# Substitutions in a nanobody against ribonuclease P protein

The target is the ribonuclease P protein component from Eubacteriales.

Target sequence: MERLKKNYQYQYVYKNGVSASDKYFTVIAAKSGGGPRFGFSVSKKYGKAVARNRLRRRLKECCRLLSPCIRAGFAFVVIPHAPAEDFSEIKKSLTALFKRHKAWIGEECES

Starting nanobody, numbered sequentially along the chain: DVQLVESGGGLVQPGGSLRLSCAASESISSYVRMAWYRQGPGEQRELVAVIVGLFFEEYADSVKGRFTISRDNAKNMVYLLMSNLRPEDTAVYYCNRDSRQPWGQGTQVTVSS

All structures and binding outcomes described here are computed predictions, not measurements.

## F to I at position 56

In the binder's CDR2, F56 rests against target Y14, S41, S43 and I79. The substitution to isoleucine reduces predicted affinity, and the starting design remains the parent sequence. The variant cannot be placed reliably on the target, perhaps because a smaller, branched side chain covers this patch less well than a flat ring.

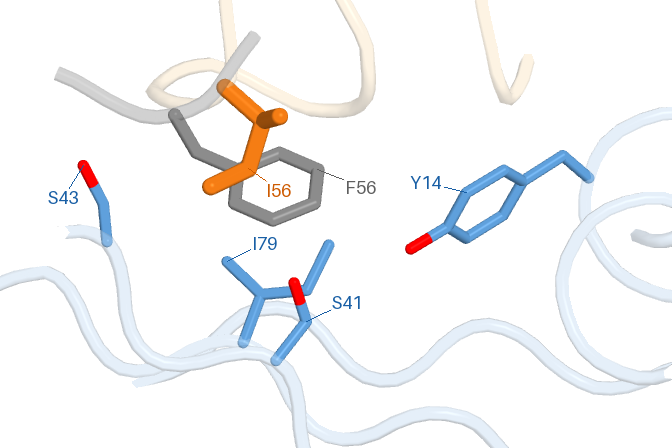
F to I at position 56 beside target Y14, S41, S43 and I79, with the old side chain gray, the new one orange and target residues blue. The close-ups each come from a single predicted structure, whose polar contacts are dashed; the description keeps to bonds found in a majority of the models.

## D to K at position 98

D98 in CDR3 touches target V18 and hydrogen bonds to the backbone and side chain of target S19. Taken alone, the lysine variant is predicted to bind far less tightly than the parent sequence, so D98 stays. No dependable binding mode emerges; either the reversed charge or the added length could be responsible.

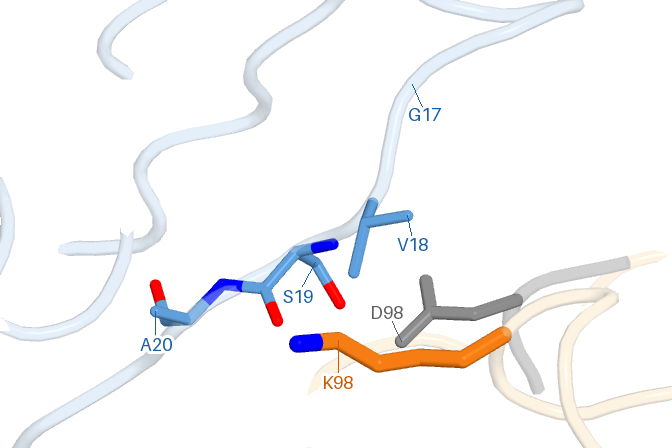
D to K at position 98, overlaid on the parent pose near target V18 and S19.

## D to T at position 98

Threonine now replaces the same aspartate beside target V18 and S19. Predicted affinity is severely compromised, and D98 is again retained. The variant's placement is uncertain, but the result suggests that a small side chain with a hydroxyl cannot stand in for the carboxylate.

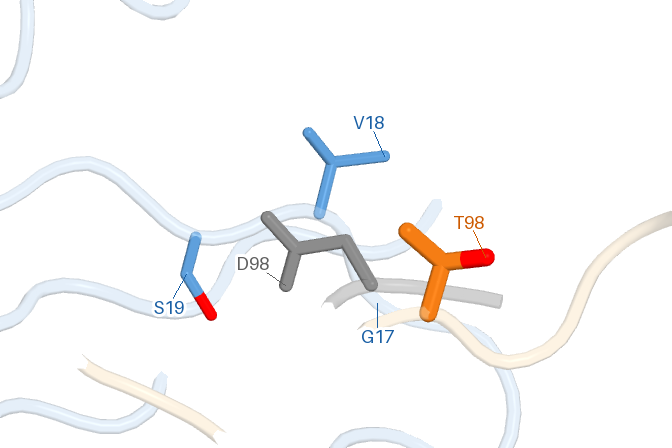
D to T at position 98, with target G17, V18 and S19.

## V to T at position 52

V52 in CDR2 lies against target T26 and I79. For the threonine variant, computed affinity declines sharply, and valine is kept. No clear pose is found. The two side chains have nearly the same shape, so the likely cost is burying a hydroxyl where a methyl group meets nonpolar surface.

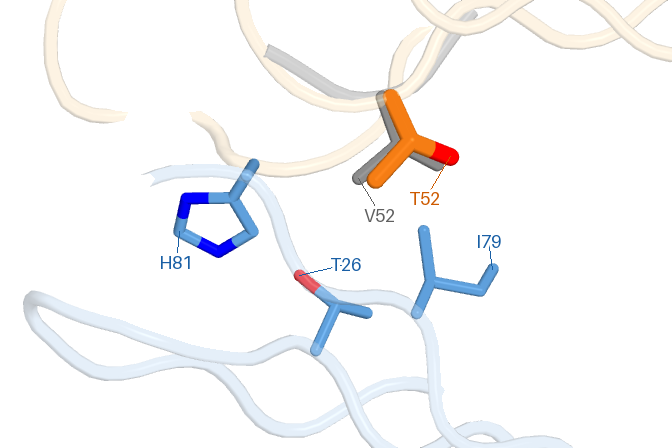
V to T at position 52, overlaid on the parent pose near target T26, I79 and H81.

## F to L at position 55

F55 in CDR2 contacts target S43 and K45, and its backbone hydrogen bonds to S43. On this prediction, leucine would make binding stronger, and the variant becomes the parent sequence. L55 keeps the backbone bond and sits against target K45 and H81. A smaller aliphatic group may fit more easily beside the lysine's hydrocarbon stem.

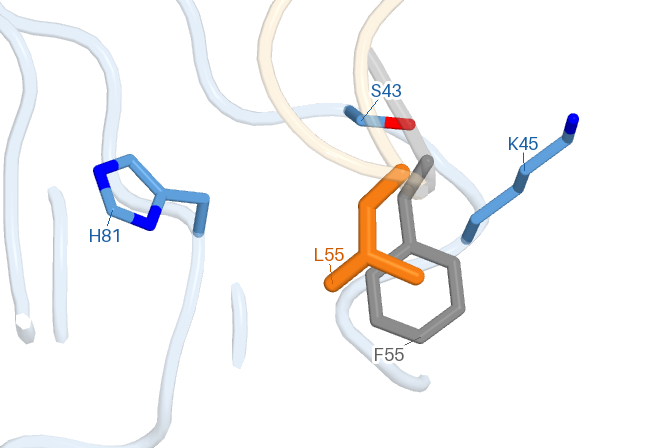
F to L at position 55, with target S43, K45 and H81.

## L to Q at position 54, E to D at 57 and E to M at 58

Within CDR2, L54 grazes target K45, E57 forms a salt bridge with it, and E58 leans on target Y14. Together, the substitutions amount to a neutral change in predicted binding and are not adopted.

Q54 makes no lasting contact, D57 keeps the salt bridge, and M58 still meets target Y14. Binder L55 gains contact with target Y46, while binder D98 loses its bond to the target S19 side chain. Preserving the charge pair and the tyrosine contact may explain why little changes.

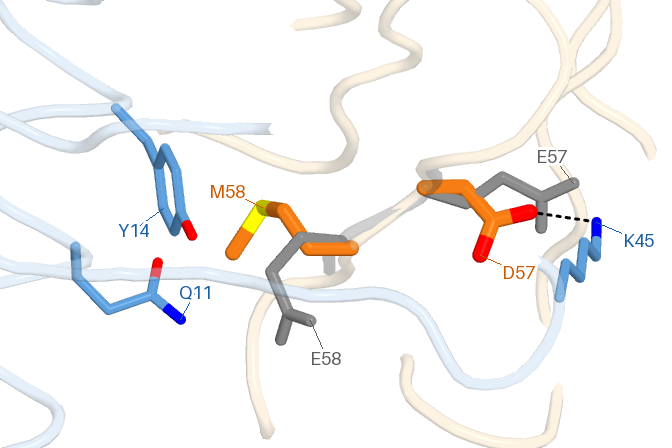
E to M at position 58 and E to D at 57, with target Q11, Y14 and K45.

## L to Q at position 55, F to T at 56 and S to Q at 99

In the parent sequence, L55 meets target S43, K45 and H81, F56 covers target Y14, S41 and I79, and S99 in CDR3 brushes target K15. The combined substitutions greatly reduce predicted affinity and are discarded. No reliable complex is obtained. Making both CDR2 side chains polar plausibly weakens their packing, although no single substitution can be blamed.

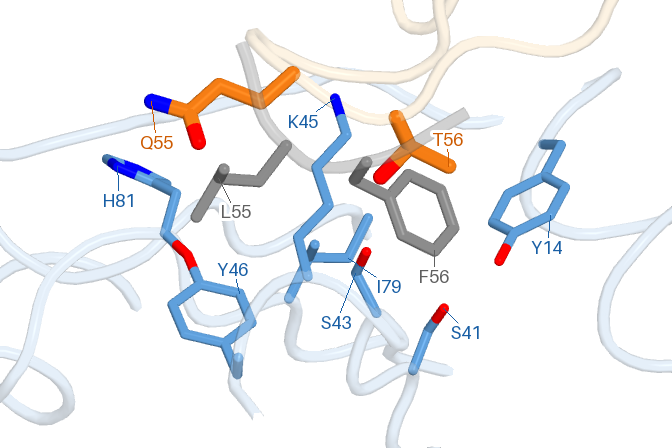
L to Q at position 55 and F to T at 56, with target residues including Y14, K45 and I79.

## R to Q at position 33

R33 in CDR1 hydrogen bonds to the backbone of target Y14 and lies against target S19. On its own, the glutamine variant is expected to bind much less tightly than the parent sequence, which is retained. Its pose is unresolved. Shorter but still polar, glutamine may lose arginine's interactions without offering nonpolar packing in exchange.

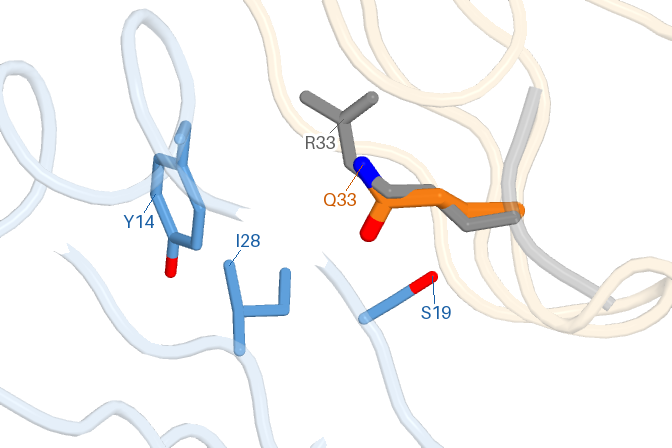
R to Q at position 33, overlaid on the parent pose near target Y14, S19 and I28.

## E to Q at position 57

Binder E57 forms the salt bridge to target K45, and glutamine has a similar shape without the charge. Modelled affinity is badly compromised, so E57 stays. The new contacts cannot be assigned, but the earlier tolerance of aspartate suggests that negative charge matters here more than length.

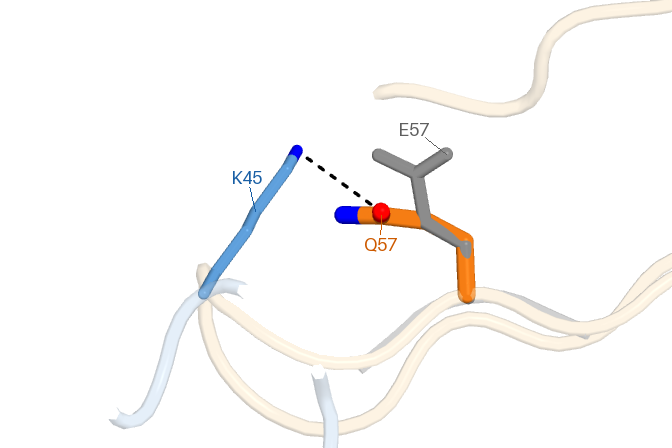
E to Q at position 57, with target K45.

## L to I at position 54 and D to E at 98

Binder L54 only skims target K45, whereas binder D98 engages target V18 and S19. For this variant, predicted affinity declines steeply, and neither substitution is kept. There is no trustworthy pose to inspect. Given the other results at position 98, glutamate's extra length is the likelier cause, though I54 may contribute.

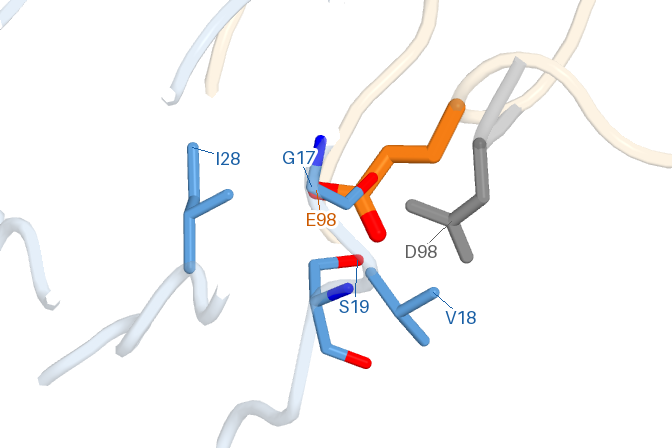
D to E at position 98, overlaid on the parent pose near target V18, S19 and I28.

## R to M at position 33 and E to D at 58

Both binder residues meet target Y14: R33 bonds to its backbone while also touching target S19, and E58 rests against it. On this prediction, the pair would make binding stronger, and both enter the parent sequence.

M33 nestles against target Y14, S19 and I28, and D58 adds a hydrogen bond to Y14 while still touching it. Binder S99 and R100 gain bonds to the backbone of target G17 and S19, respectively, while binder Y37 loses one to target K15. Methionine plausibly suits this partly nonpolar surface, but the variant does not separate the two contributions.

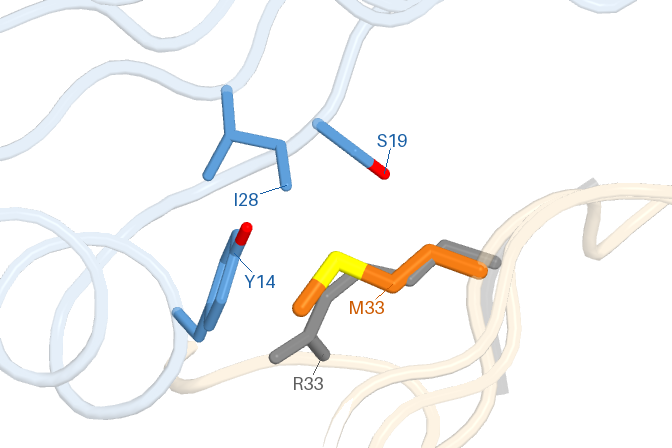
R to M at position 33, with target Y14, S19 and I28.

## D to E at position 58

This substitution returns binder D58, which touches and hydrogen bonds to target Y14, to glutamate while keeping M33. The predicted result is a large setback, so D58 is retained. E58 still touches the tyrosine but loses the bond. The contact of binder V50 with target Y14 and the backbone bond from binder Y59 to target Q11 also disappear. With M33 present, the shorter acid appears to let its neighbors seat more closely.

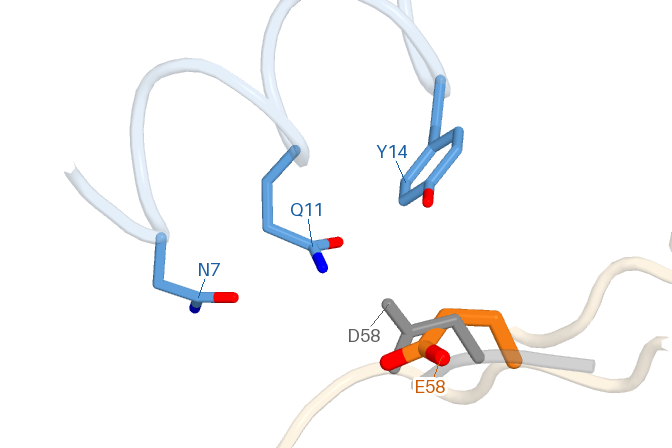
D to E at position 58, with target N7, Q11 and Y14.

## V to S at position 32

V32 in CDR1 sits against target S21. The substitution to serine enhances predicted affinity and is carried forward. S32 itself hardly reaches S21, but binder Y31 now contacts target D22 and K23 and bonds through its backbone to target T26. The benefit may be indirect, with a smaller residue letting the loop settle onto the target.

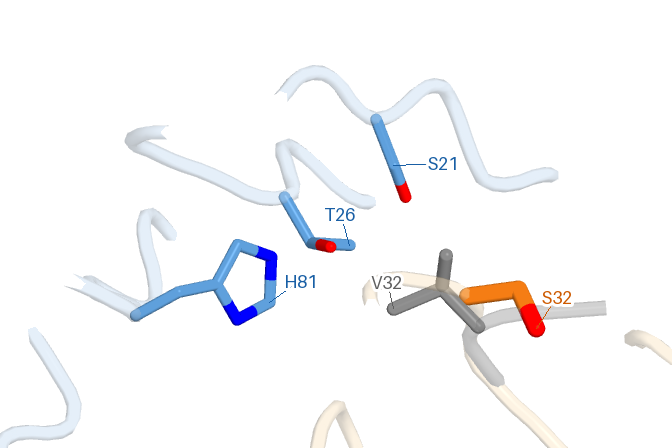
V to S at position 32, with target S21, T26 and H81.

## S to P at position 99

Binder S99 touches target N16 and hydrogen bonds to the backbone of target N16 and G17. For the proline variant, computed affinity holds steady, and the parent sequence is unchanged.

P99, which has neither a hydroxyl nor a backbone NH, gives up those bonds and rests on target K15 and N16. Binder D98 also loses its bonds to target S19. New hydrogen bonds from binder Y31 to target S21 and from binder Y37 to target K15 may compensate.

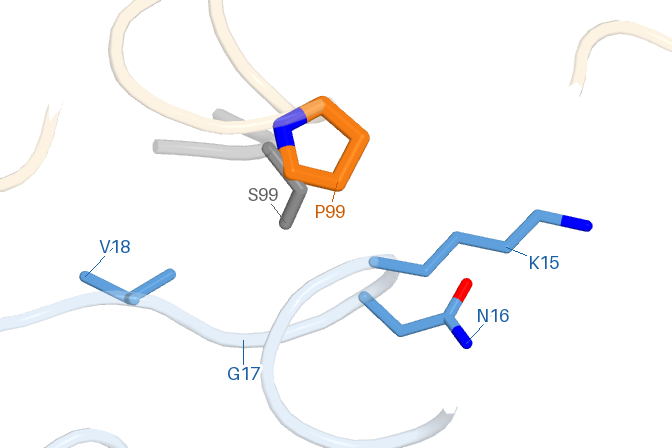
S to P at position 99, with target K15, N16, G17 and V18.

## I to L at position 28

The binder's own I28, in CDR1, has no persistent contact with the target. Predicted affinity is essentially unaltered by leucine, and isoleucine stays. L28 is no more engaged, which probably explains the neutral result.

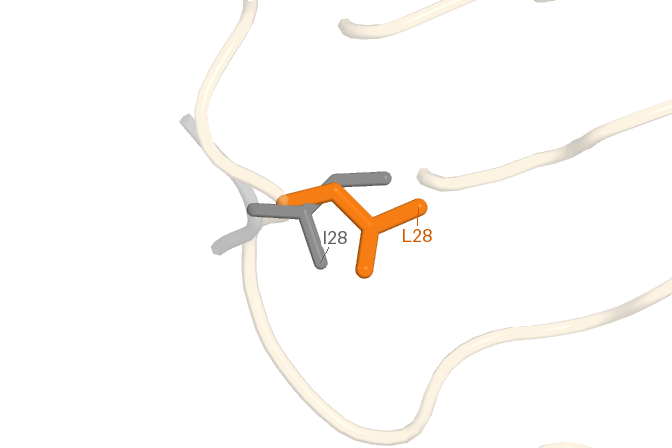
I to L at binder position 28, with no target residue near enough to draw.

## Y to R at position 31, L to I at 55 and D to N at 98

Binder Y31 contacts target D22, K23, T26 and H81, binder L55 meets target S43, K45 and Y46, and binder D98 engages target V18 and S19. For the combined variant, predicted affinity declines, and the parent sequence stands.

R31 and I55 preserve their predecessors' contacts, but N98 loses the bonds to target S19 and only grazes G17 and V18. Binder M33 also leaves target S19, and binder S99 loses its backbone pairing with target G17. These losses point toward N98 without isolating it.

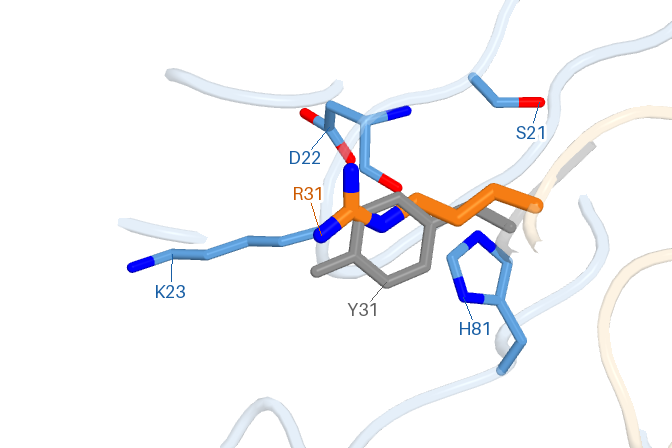
Y to R at position 31, with target S21, D22, K23 and H81.

## E to D at position 57, S to P at 99 and Q to N at 101

Binder E57 pairs with target K45, binder S99 bonds to target N16 and G17, and Q101 in CDR3 has no regular partner on the target. On this prediction, the substitutions together would make binding stronger, and all join the parent sequence.

D57 only brushes target K45, P99 rests on target N16, and N101 remains unengaged. As with proline alone, binder Y31 and Y37 gain hydrogen bonds while binder D98 loses those to target S19. The contacts do not explain why this combination fares better.

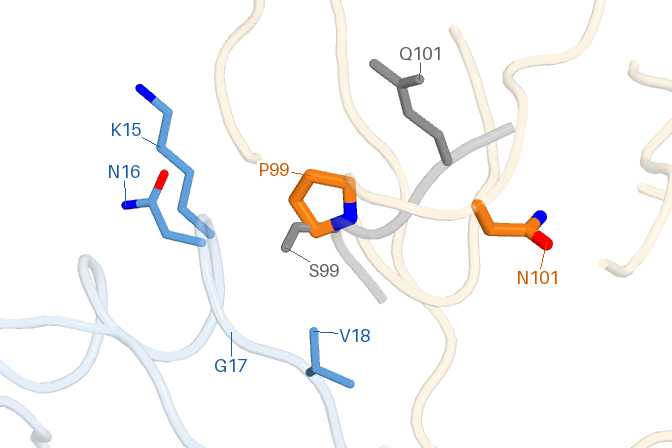
S to P at position 99 and Q to N at 101, with target K15, N16, G17 and V18.

## Y to R at position 31

Binder Y31 lies against target D22, K23 and H81, with its backbone bonded to target S21, T26 and H81. Arginine is predicted to be a neutral change, so tyrosine is retained. R31 loses the K23 contact and the H81 bond but gains a bond to the D22 backbone. Much of this position's contribution may come from its main chain, and the result makes R31 a less likely cause of the earlier decline with I55 and N98.

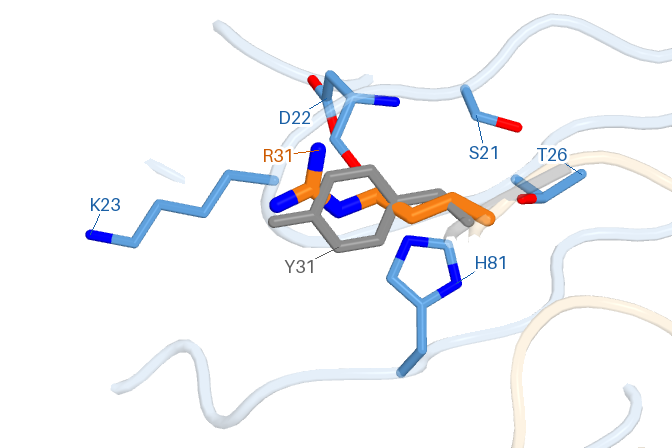
Y to R at position 31, with target S21, D22, K23, T26 and H81.

## The resulting design

The best design carries S32, M33, L55, D57, D58, P99 and N101. Its interface is modelled with confidence, and its predicted binding is far better than that of the starting nanobody.

Final sequence: DVQLVESGGGLVQPGGSLRLSCAASESISSYSMMAWYRQGPGEQRELVAVIVGLLFDDYADSVKGRFTISRDNAKNMVYLLMSNLRPEDTAVYYCNRDPRNPWGQGTQVTVSS

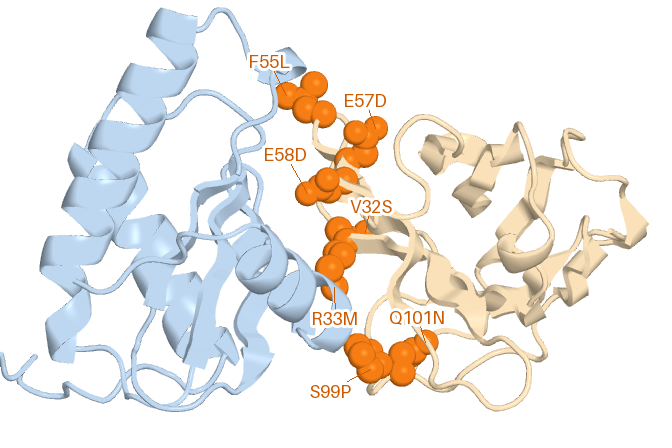
The final complex, with the target pale blue, the binder pale orange and side chains that differ from the start as orange spheres.

## What the target asks of a binder

The predictions favor nonpolar binder side chains across the center of the site: aromatic F56 against target Y14 and I79, V52 against target T26 and I79, M33 against target S19 and I28, and L55 beside target K45 and Y46. Binder L47, V50 and D58 also surround target Y14. Backbone hydrogen bonds from binder Y31, L55 and Y59 supplement this packing, and a small serine is preferred to valine at position 32.

They also favor acids at particular binder positions: a negative charge at 57 near target K45, aspartate over glutamate at 58 when M33 is present, and aspartate at 98 beside target V18. Every variant replacing D98 fares worse, even though its hydrogen bonds are absent from the final model. The substitutions to avoid, on these predictions, are threonine at 52, glutamine at 33 or 57, loss of the ring at 56, and a longer acid at 58 or, probably, 98.